The surface this binder covers is largely helical, a patch of leucine and aromatic side chains bordered by polar and charged ones. It belongs to a ketosteroid isomerase family protein from an unclassified Nocardia. All structures and binding outcomes here are computed, not measured.

Target sequence: MSATPHRERDLEAVRFQRSRGRSFTTLYFAQLTARQSTLELWYAEDAQLTVGDTPYVGTTAIFEQLVRFPQAGYNVNAIDVQSDIASSTLLRATGNLMLDGTPDARPFETSFTLNSSSMIADQTFQGI

Starting minibinder, our first baseline: DDDDDDDEELWRAFEDLVRIASAVFDSDGGDVEIIEKGRRVRVSPRTFFARALASLLDRLAAR

Predicted structure:
């Protein structure tokens, strides 16, 4: 009998959440770089996005700020996902971005707090 | 390659979701009627998108 079936289930759960978080992030940045208006639907109605130290509240204000980001390519290097029984998920993505027309890569980080309906309730964005 | 097929499935399913969500959003969208556990239920476009995206992500992560 395998000595560690619960450990294997724990590792599977971690792998599941990382894979899910990576797909979420991949699709998010695809919509962001394409300026897709459906990106607004990812957010809870009363969500808050903080860019640096500046907060934006509500889906309209958030999307208007997101489309004002300079055009850039985003390379996500790491994903960290923390989920609990309350169905809140903290998803942190870090990597580098390159602004169009410049050779410089800059570090960026964004953290999402997803509510129990998997909508973005809170987000921070640093490095843009 | 198998990785390419997985990516293609993700992108195809997501593109379908975005197409549907865009149509609902653009139609000056009232609520969307969906079937949930055998019942017709009306939900907002935002709720529809969130549920569909969560389901897509769950399916692909479970593979």
């Amino acid at each position: 009998m395998s000595a560690t079936p619960h450990r294997e289930r724990d590792l599977e759960a971690v792998r599941f959440q990382r894979s899910r978080g990576r797909s979420f992030t991949t699709l998010y940045f695809a919509q962001l770089t394409a300026r897709q208006s459906t990106l607004e639907l990812w957010y809870a109605e009363d969500a808050q996005l903080t860019v640096g130290d500046t907060p934006y509240v509500g889906t309209t204000a958030i999307f208007e700020q997101l489309v004002r980001f300079p055009q850039a390519g985003y390379n996500v290097n790491a994903i960290d996902v923390q989920s609990d029984i309350a169905s809140s998920t903290l998803l942190r993505a870090t990597g580098n971005l390159m602004l169009d027309g410049t050779p410089d890569a800059r570090p960026f980080e964004t953290s999402f707090t997803l509510n129990s309906s998997s909508m973005i309730a809170d987000q921070t964005f640093q490095g843009i | 390659d198998d990785d390419d097929d997985d990516d293609e499935e993700l992108w195809r399913a997501f593109e379908d979701l975005v197409r549907i969500a865009s149509a609902v959003f653009d139609s000056d969208g009232g609520d969307v009627e969906i079937i949930e556990k055998g019942r017709r239920v009306r939900v907002s476009p935002r709720t529809f998108f969130a549920r569909a995206l969560a389901s897509l992500l769950d399916r692909l992560a479970a593979r």

Substituted residues always belong to the binder, and the partners they touch belong to the target.

Does a variant with A21L, S22N, L57V and A62N outperform the baseline? L57 rests against target R20, S23 and F24, while the others only graze the surface. No, it is predicted to underperform badly. L21 gains packing against L41 and N62 against F16, but V57 loses F24, and binder A54 loses its backbone hydrogen bond to R20. Valine may be too short here.

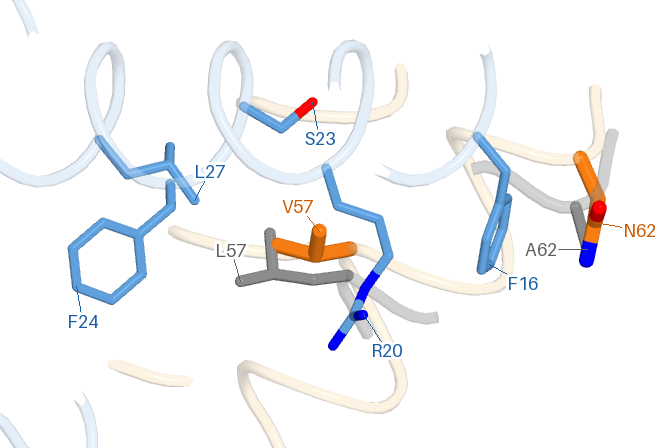
L57V and A62N near target F16, R20 and F24, with old side chains gray, new ones orange and target residues blue. Throughout, dashed lines are the polar contacts of just the one model drawn; the text follows the consensus of the predictions, so the two can differ.

What happens to binding with F25V, L53Q and D58S? F25 touches L41, L53 touches W42, and D58 lies against F16 and forms a salt bridge with R20. Predicted binding is severely impaired, and no reliable pose emerges. Removing nonpolar surface and a charge pair together is a plausible cause.

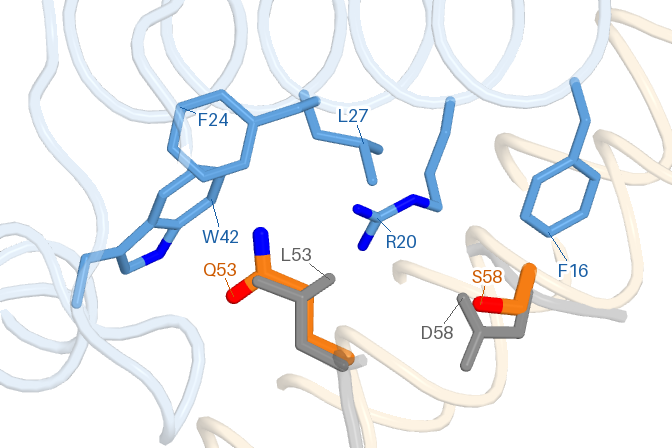
L53Q and D58S near target F16, R20 and W42.

Do W11M, F14L and F49L loosen the binder's hold? W11 covers T26, L27 and A30; F14 meets L27, Q31 and W42; F49 meets L41 and W42. Yes, the predicted hold is much reduced. The binder's placement becomes uncertain, perhaps because three aromatic side chains go at once.

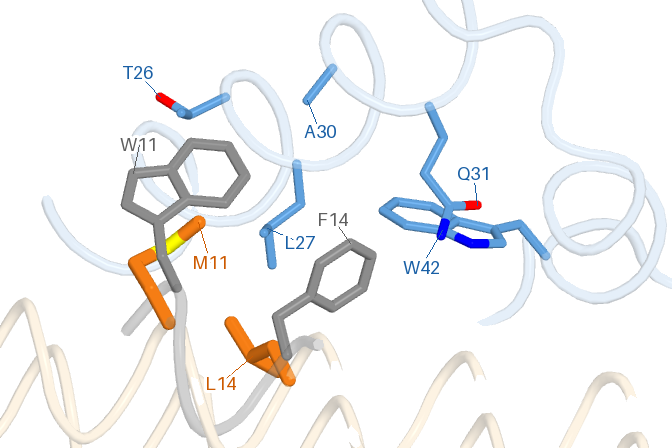
F14L and W11M near target T26, L27 and W42.

Can D16E, F49L and A50R beat the baseline? D16 has no steady partner, F49 sits against L41 and W42, and A50 against M119. No, the variant is predicted to fall far short, with no dependable pose. Arginine may crowd the space where alanine fits.

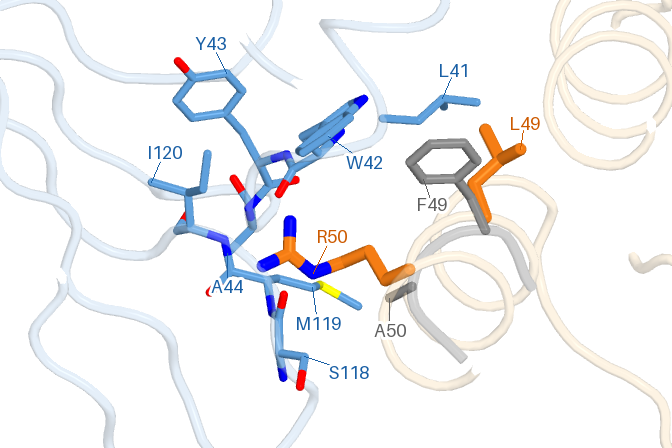
A50R and F49L, laid onto the baseline pose, near target L41, W42 and M119.

How does binding fare with F49V, L53M and L57N? The original residues line the second helix, together covering target L41, W42, F24, S23 and R20. Modelled binding is greatly impaired, and the binder finds no clear position. Shortening one end of this nonpolar stripe and making the other polar probably spoils its fit.

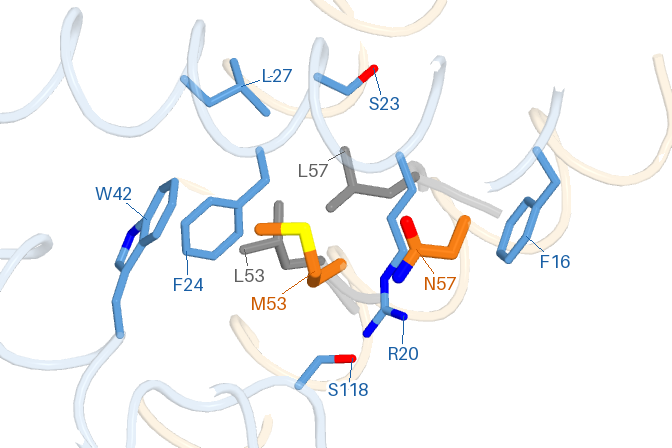
L57N and L53M near target R20, F24 and W42.

Is the hold weakened by L53Y, A54E, D58W and A62L? L53 touches W42, A54 and D58 bond with R20, and A62 brushes F16. Yes, the predicted hold is far weaker. Y53 meets F24 and L27 and hydrogen-bonds to the F24 backbone, but leaves W42. W58 keeps contact with F16, yet both bonds to R20 vanish, and binder L57 loses F24. These losses seem to outweigh the gains.

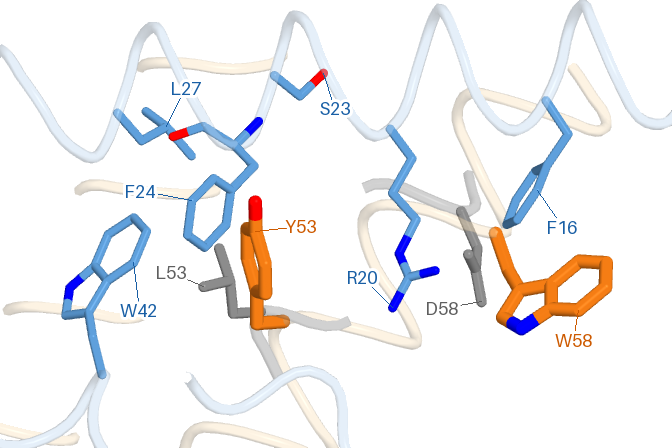
L53Y and D58W near target F16, R20, F24 and W42.

Does combining R46I, A54L, L57A and A61G improve on the baseline? R46 hydrogen-bonds to T59 and the Y43 backbone, and the other three all contact R20. No, it is predicted to do far worse, without a trustworthy pose. Isoleucine cannot replace arginine's hydrogen bonds, and the smaller residues at 57 and 61 likely leave gaps.

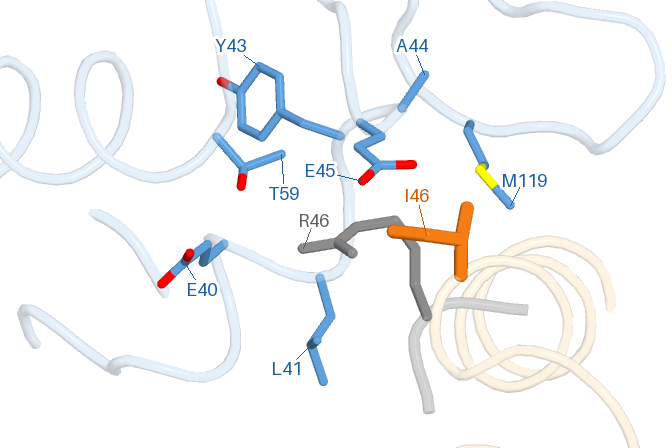
R46I, laid onto the baseline pose, near target Y43, E45 and T59.

What do L10T, A13R and F14L do to binding? L10 leans on L27, A13 has no lasting contact, and F14 spans L27, Q31 and W42. Computed binding is heavily impaired. T10 and L14 both keep L27, but L14 reaches neither Q31 nor W42. That loss, with nothing replacing it, may contribute.

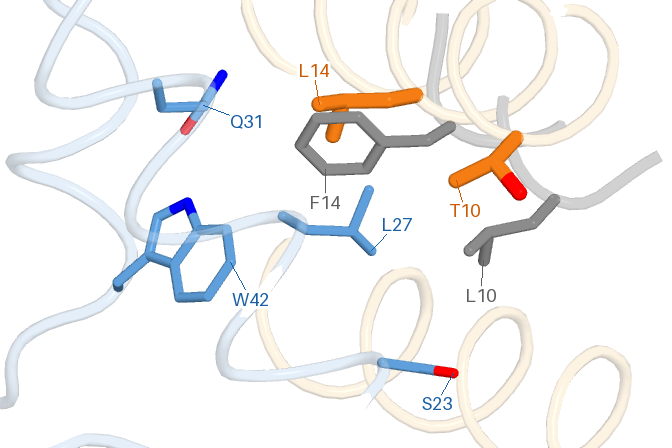
F14L and L10T near target L27, Q31 and W42.

Do F14Y, R46Q and A54W reduce the hold? F14 touches L27, Q31 and W42, R46 bonds to Y43 and T59, and the A54 backbone bonds to R20. Yes, the predicted hold is reduced. Y14 adds hydrogen bonds to Q31 and W42, and W54 spreads over R20, F24, L114 and S118. However, Q46 only skims the target and binder L57 loses R20, which may cancel those benefits.

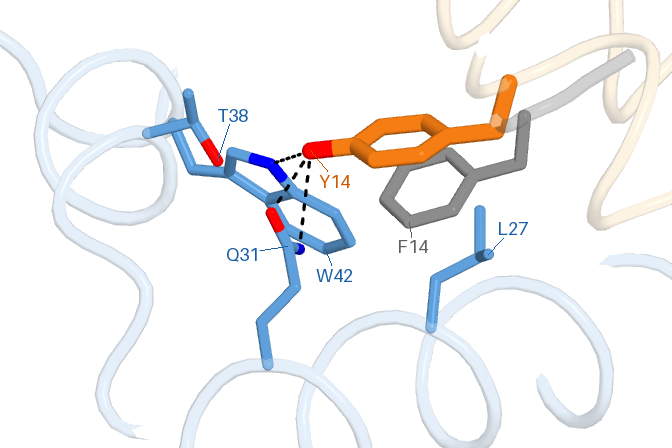
F14Y near target L27, Q31 and W42.

Would F14W, S22A, A54K and L57A outperform the baseline? F14 lies against L27, Q31 and W42, S22 grazes T38, and A54 and L57 engage R20, with L57 also covering S23 and F24. No, the prediction is far poorer, and the pose is unresolved. Tryptophan may be too bulky at 14, or alanine too small at 57.

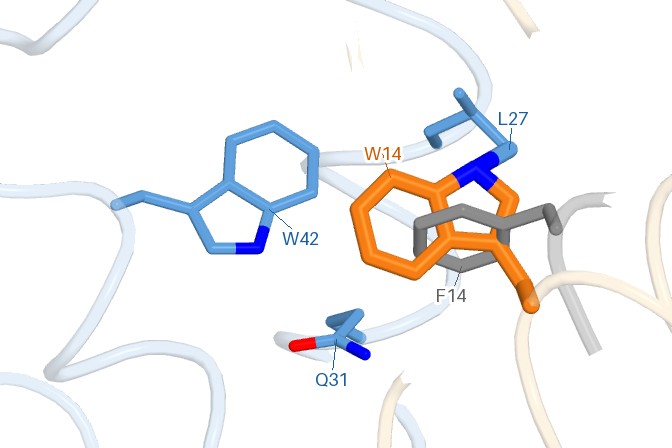
F14W near target L27, Q31 and W42.

How does binding respond to F14L, V18N, F49L and A52G? Both phenylalanines touch W42, V18 brushes Q31, Q36 and T38, and A52 has no steady partner. Predicted binding is improved, and this variant becomes the baseline. L49 retains L41 and W42, L14 keeps only L27, N18 grazes Q36, and G52 remains without a partner.

Elsewhere, binder L17 settles against L27 and W42 and binder A21 against T38, while binder W11 leaves the target. The first helix appears to reseat itself, which could explain why F14L and F49L are tolerated here after appearing in poorer variants. No single substitution can take the credit.

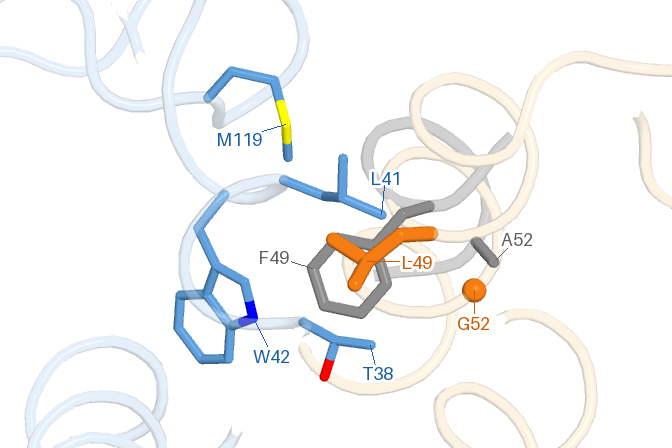
F49L and A52G near target T38, L41 and W42.

Do L17P, F25Y, L49E and A61E weaken this new baseline's grip? L17 and L49 both touch W42, F25 now touches S37, and A61 meets F16, S19 and R20. Yes, the modelled grip is far weaker, with no settled pose. Proline probably disrupts the helix, and E49 would bring charge onto nonpolar surface.

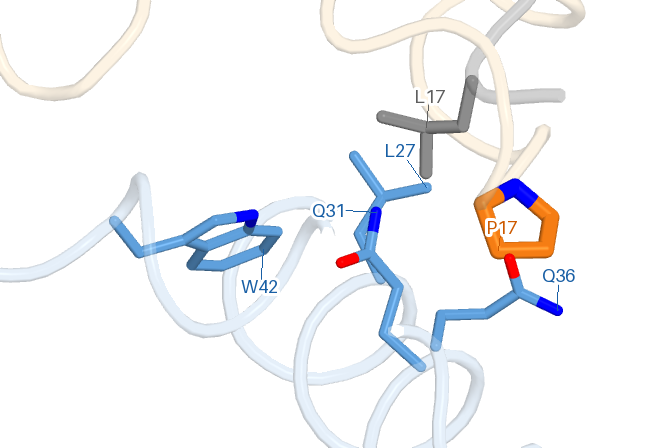
L17P near target L27, Q31 and W42.

Can R46W, L53V, D58W and L60F surpass the baseline? R46 now forms a salt bridge with E45, as D58 does with R20; L53 covers F24 and W42, and L60 touches S23. No, the variant is expected to underperform severely, and cannot be placed reliably. Removing both salt bridges is one likely cost.

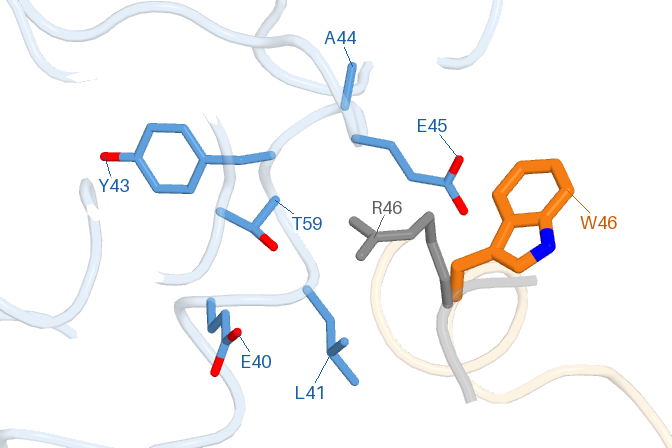
R46W, laid onto the baseline pose, near target Y43 and E45.

What becomes of binding with A21V, P45K, L53I and A61F? A21 sits against T38, P45 skims L41, L53 covers F24 and W42, and A61 nestles against F16, S19 and R20. Predicted binding is sharply impaired, with no convincing pose. The alanine sites may lack room for these larger side chains.

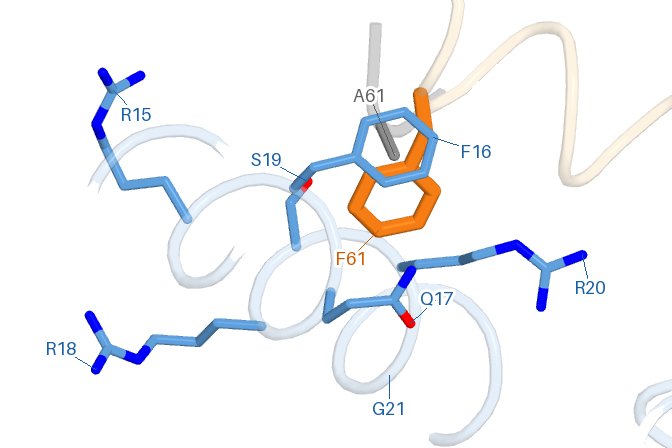
A61F, laid onto the baseline pose, near target F16, S19 and R20.

Does the hold suffer with A13R, N18V, A54D and L57F? A13 and N18 lightly touch L27 and Q36 respectively, A54 bonds to R20, and L57 fits against R20, S23 and F24. Yes, the computed hold drops steeply, leaving the pose uncertain. Phenylalanine may overfill the leucine site, though its effect is not isolated.

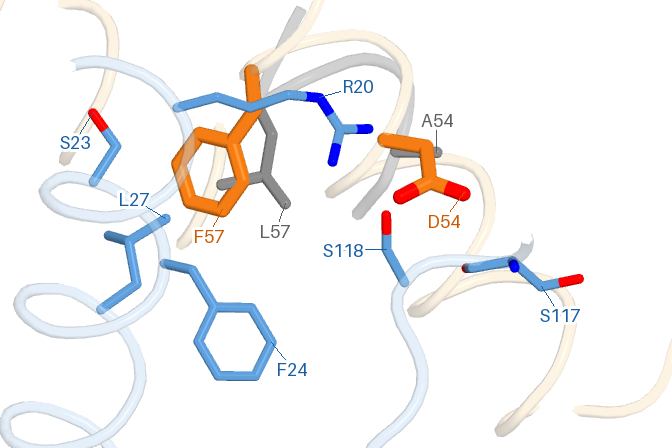
L57F and A54D, laid onto the baseline pose, near target R20, S23 and F24.

Does a variant with W11M, F25R and S55R outperform the baseline? F25 rests on S37, while W11 and S55 have no steady partners. Yes, it is predicted to do better, and it becomes the baseline. R25 hydrogen-bonds to Q36, M11 and R55 make no lasting contact, and binder V24 loses L41. Arginine may suit this polar rim, but the contacts cannot tell us what the other two substitutions contribute.

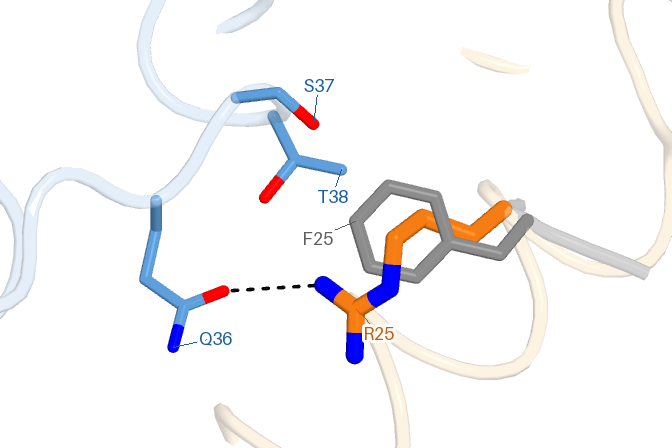
F25R near target Q36, S37 and T38.

How is binding affected by A21N, L57Q and D58W? A21 touches T38, L57 covers R20, S23 and F24, and D58 pairs with R20. Predicted binding is impaired. N21 hydrogen-bonds to Q31 and T38, and Q57 to R20, but W58 touches only F16. Binder L17 also loses W42, and binder L49 loses L41. The added hydrogen bonds apparently do not repay the lost salt bridge and packing.

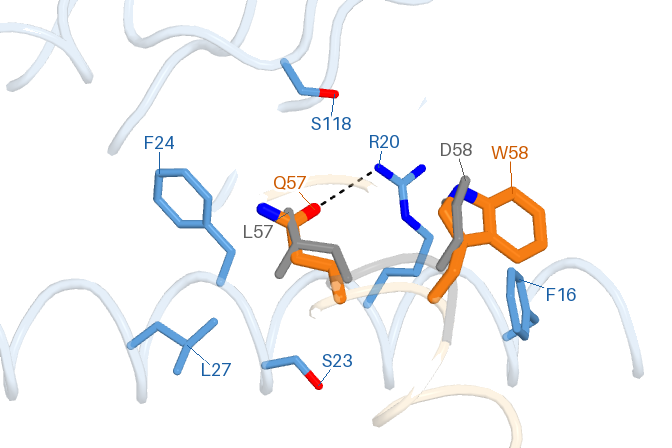
L57Q and D58W near target F16, R20 and F24.

The best design overall, predicted to bind better than the start and with a confidently modelled interface, carries W11M, F14L, V18N, F25R, F49L, A52G and S55R.

Its sequence: DDDDDDDEELMRALEDLNRIASAVRDSDGGDVEIIEKGRRVRVSPRTFLARGLARLLDRLAAR

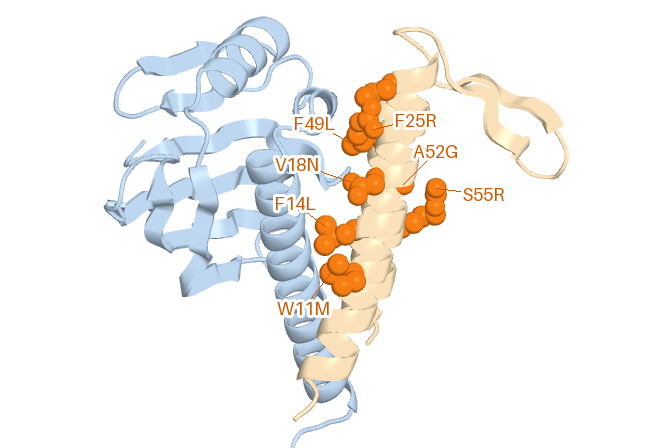
The whole final complex, with the target pale blue, the binder pale orange and side chains that differ from the start as orange spheres.

What does this target want from a binder? The predictions favor a leucine core: binder L14 and L17 over target L27, binder L17, L49 and L53 around W42, and binder L53 and L57 against F24. At the edges they favor charged side chains, with binder R46 paired to E45, D58 to R20, and R25 hydrogen-bonded to Q36. Alanine suits the close approaches at binder positions 21, 50 and 61.

The predictions disfavor variants that replace L57, give up R46 or D58, enlarge those alanines, or put proline or charge into the core. Because the substitutions come in groups, each of these preferences remains an inference.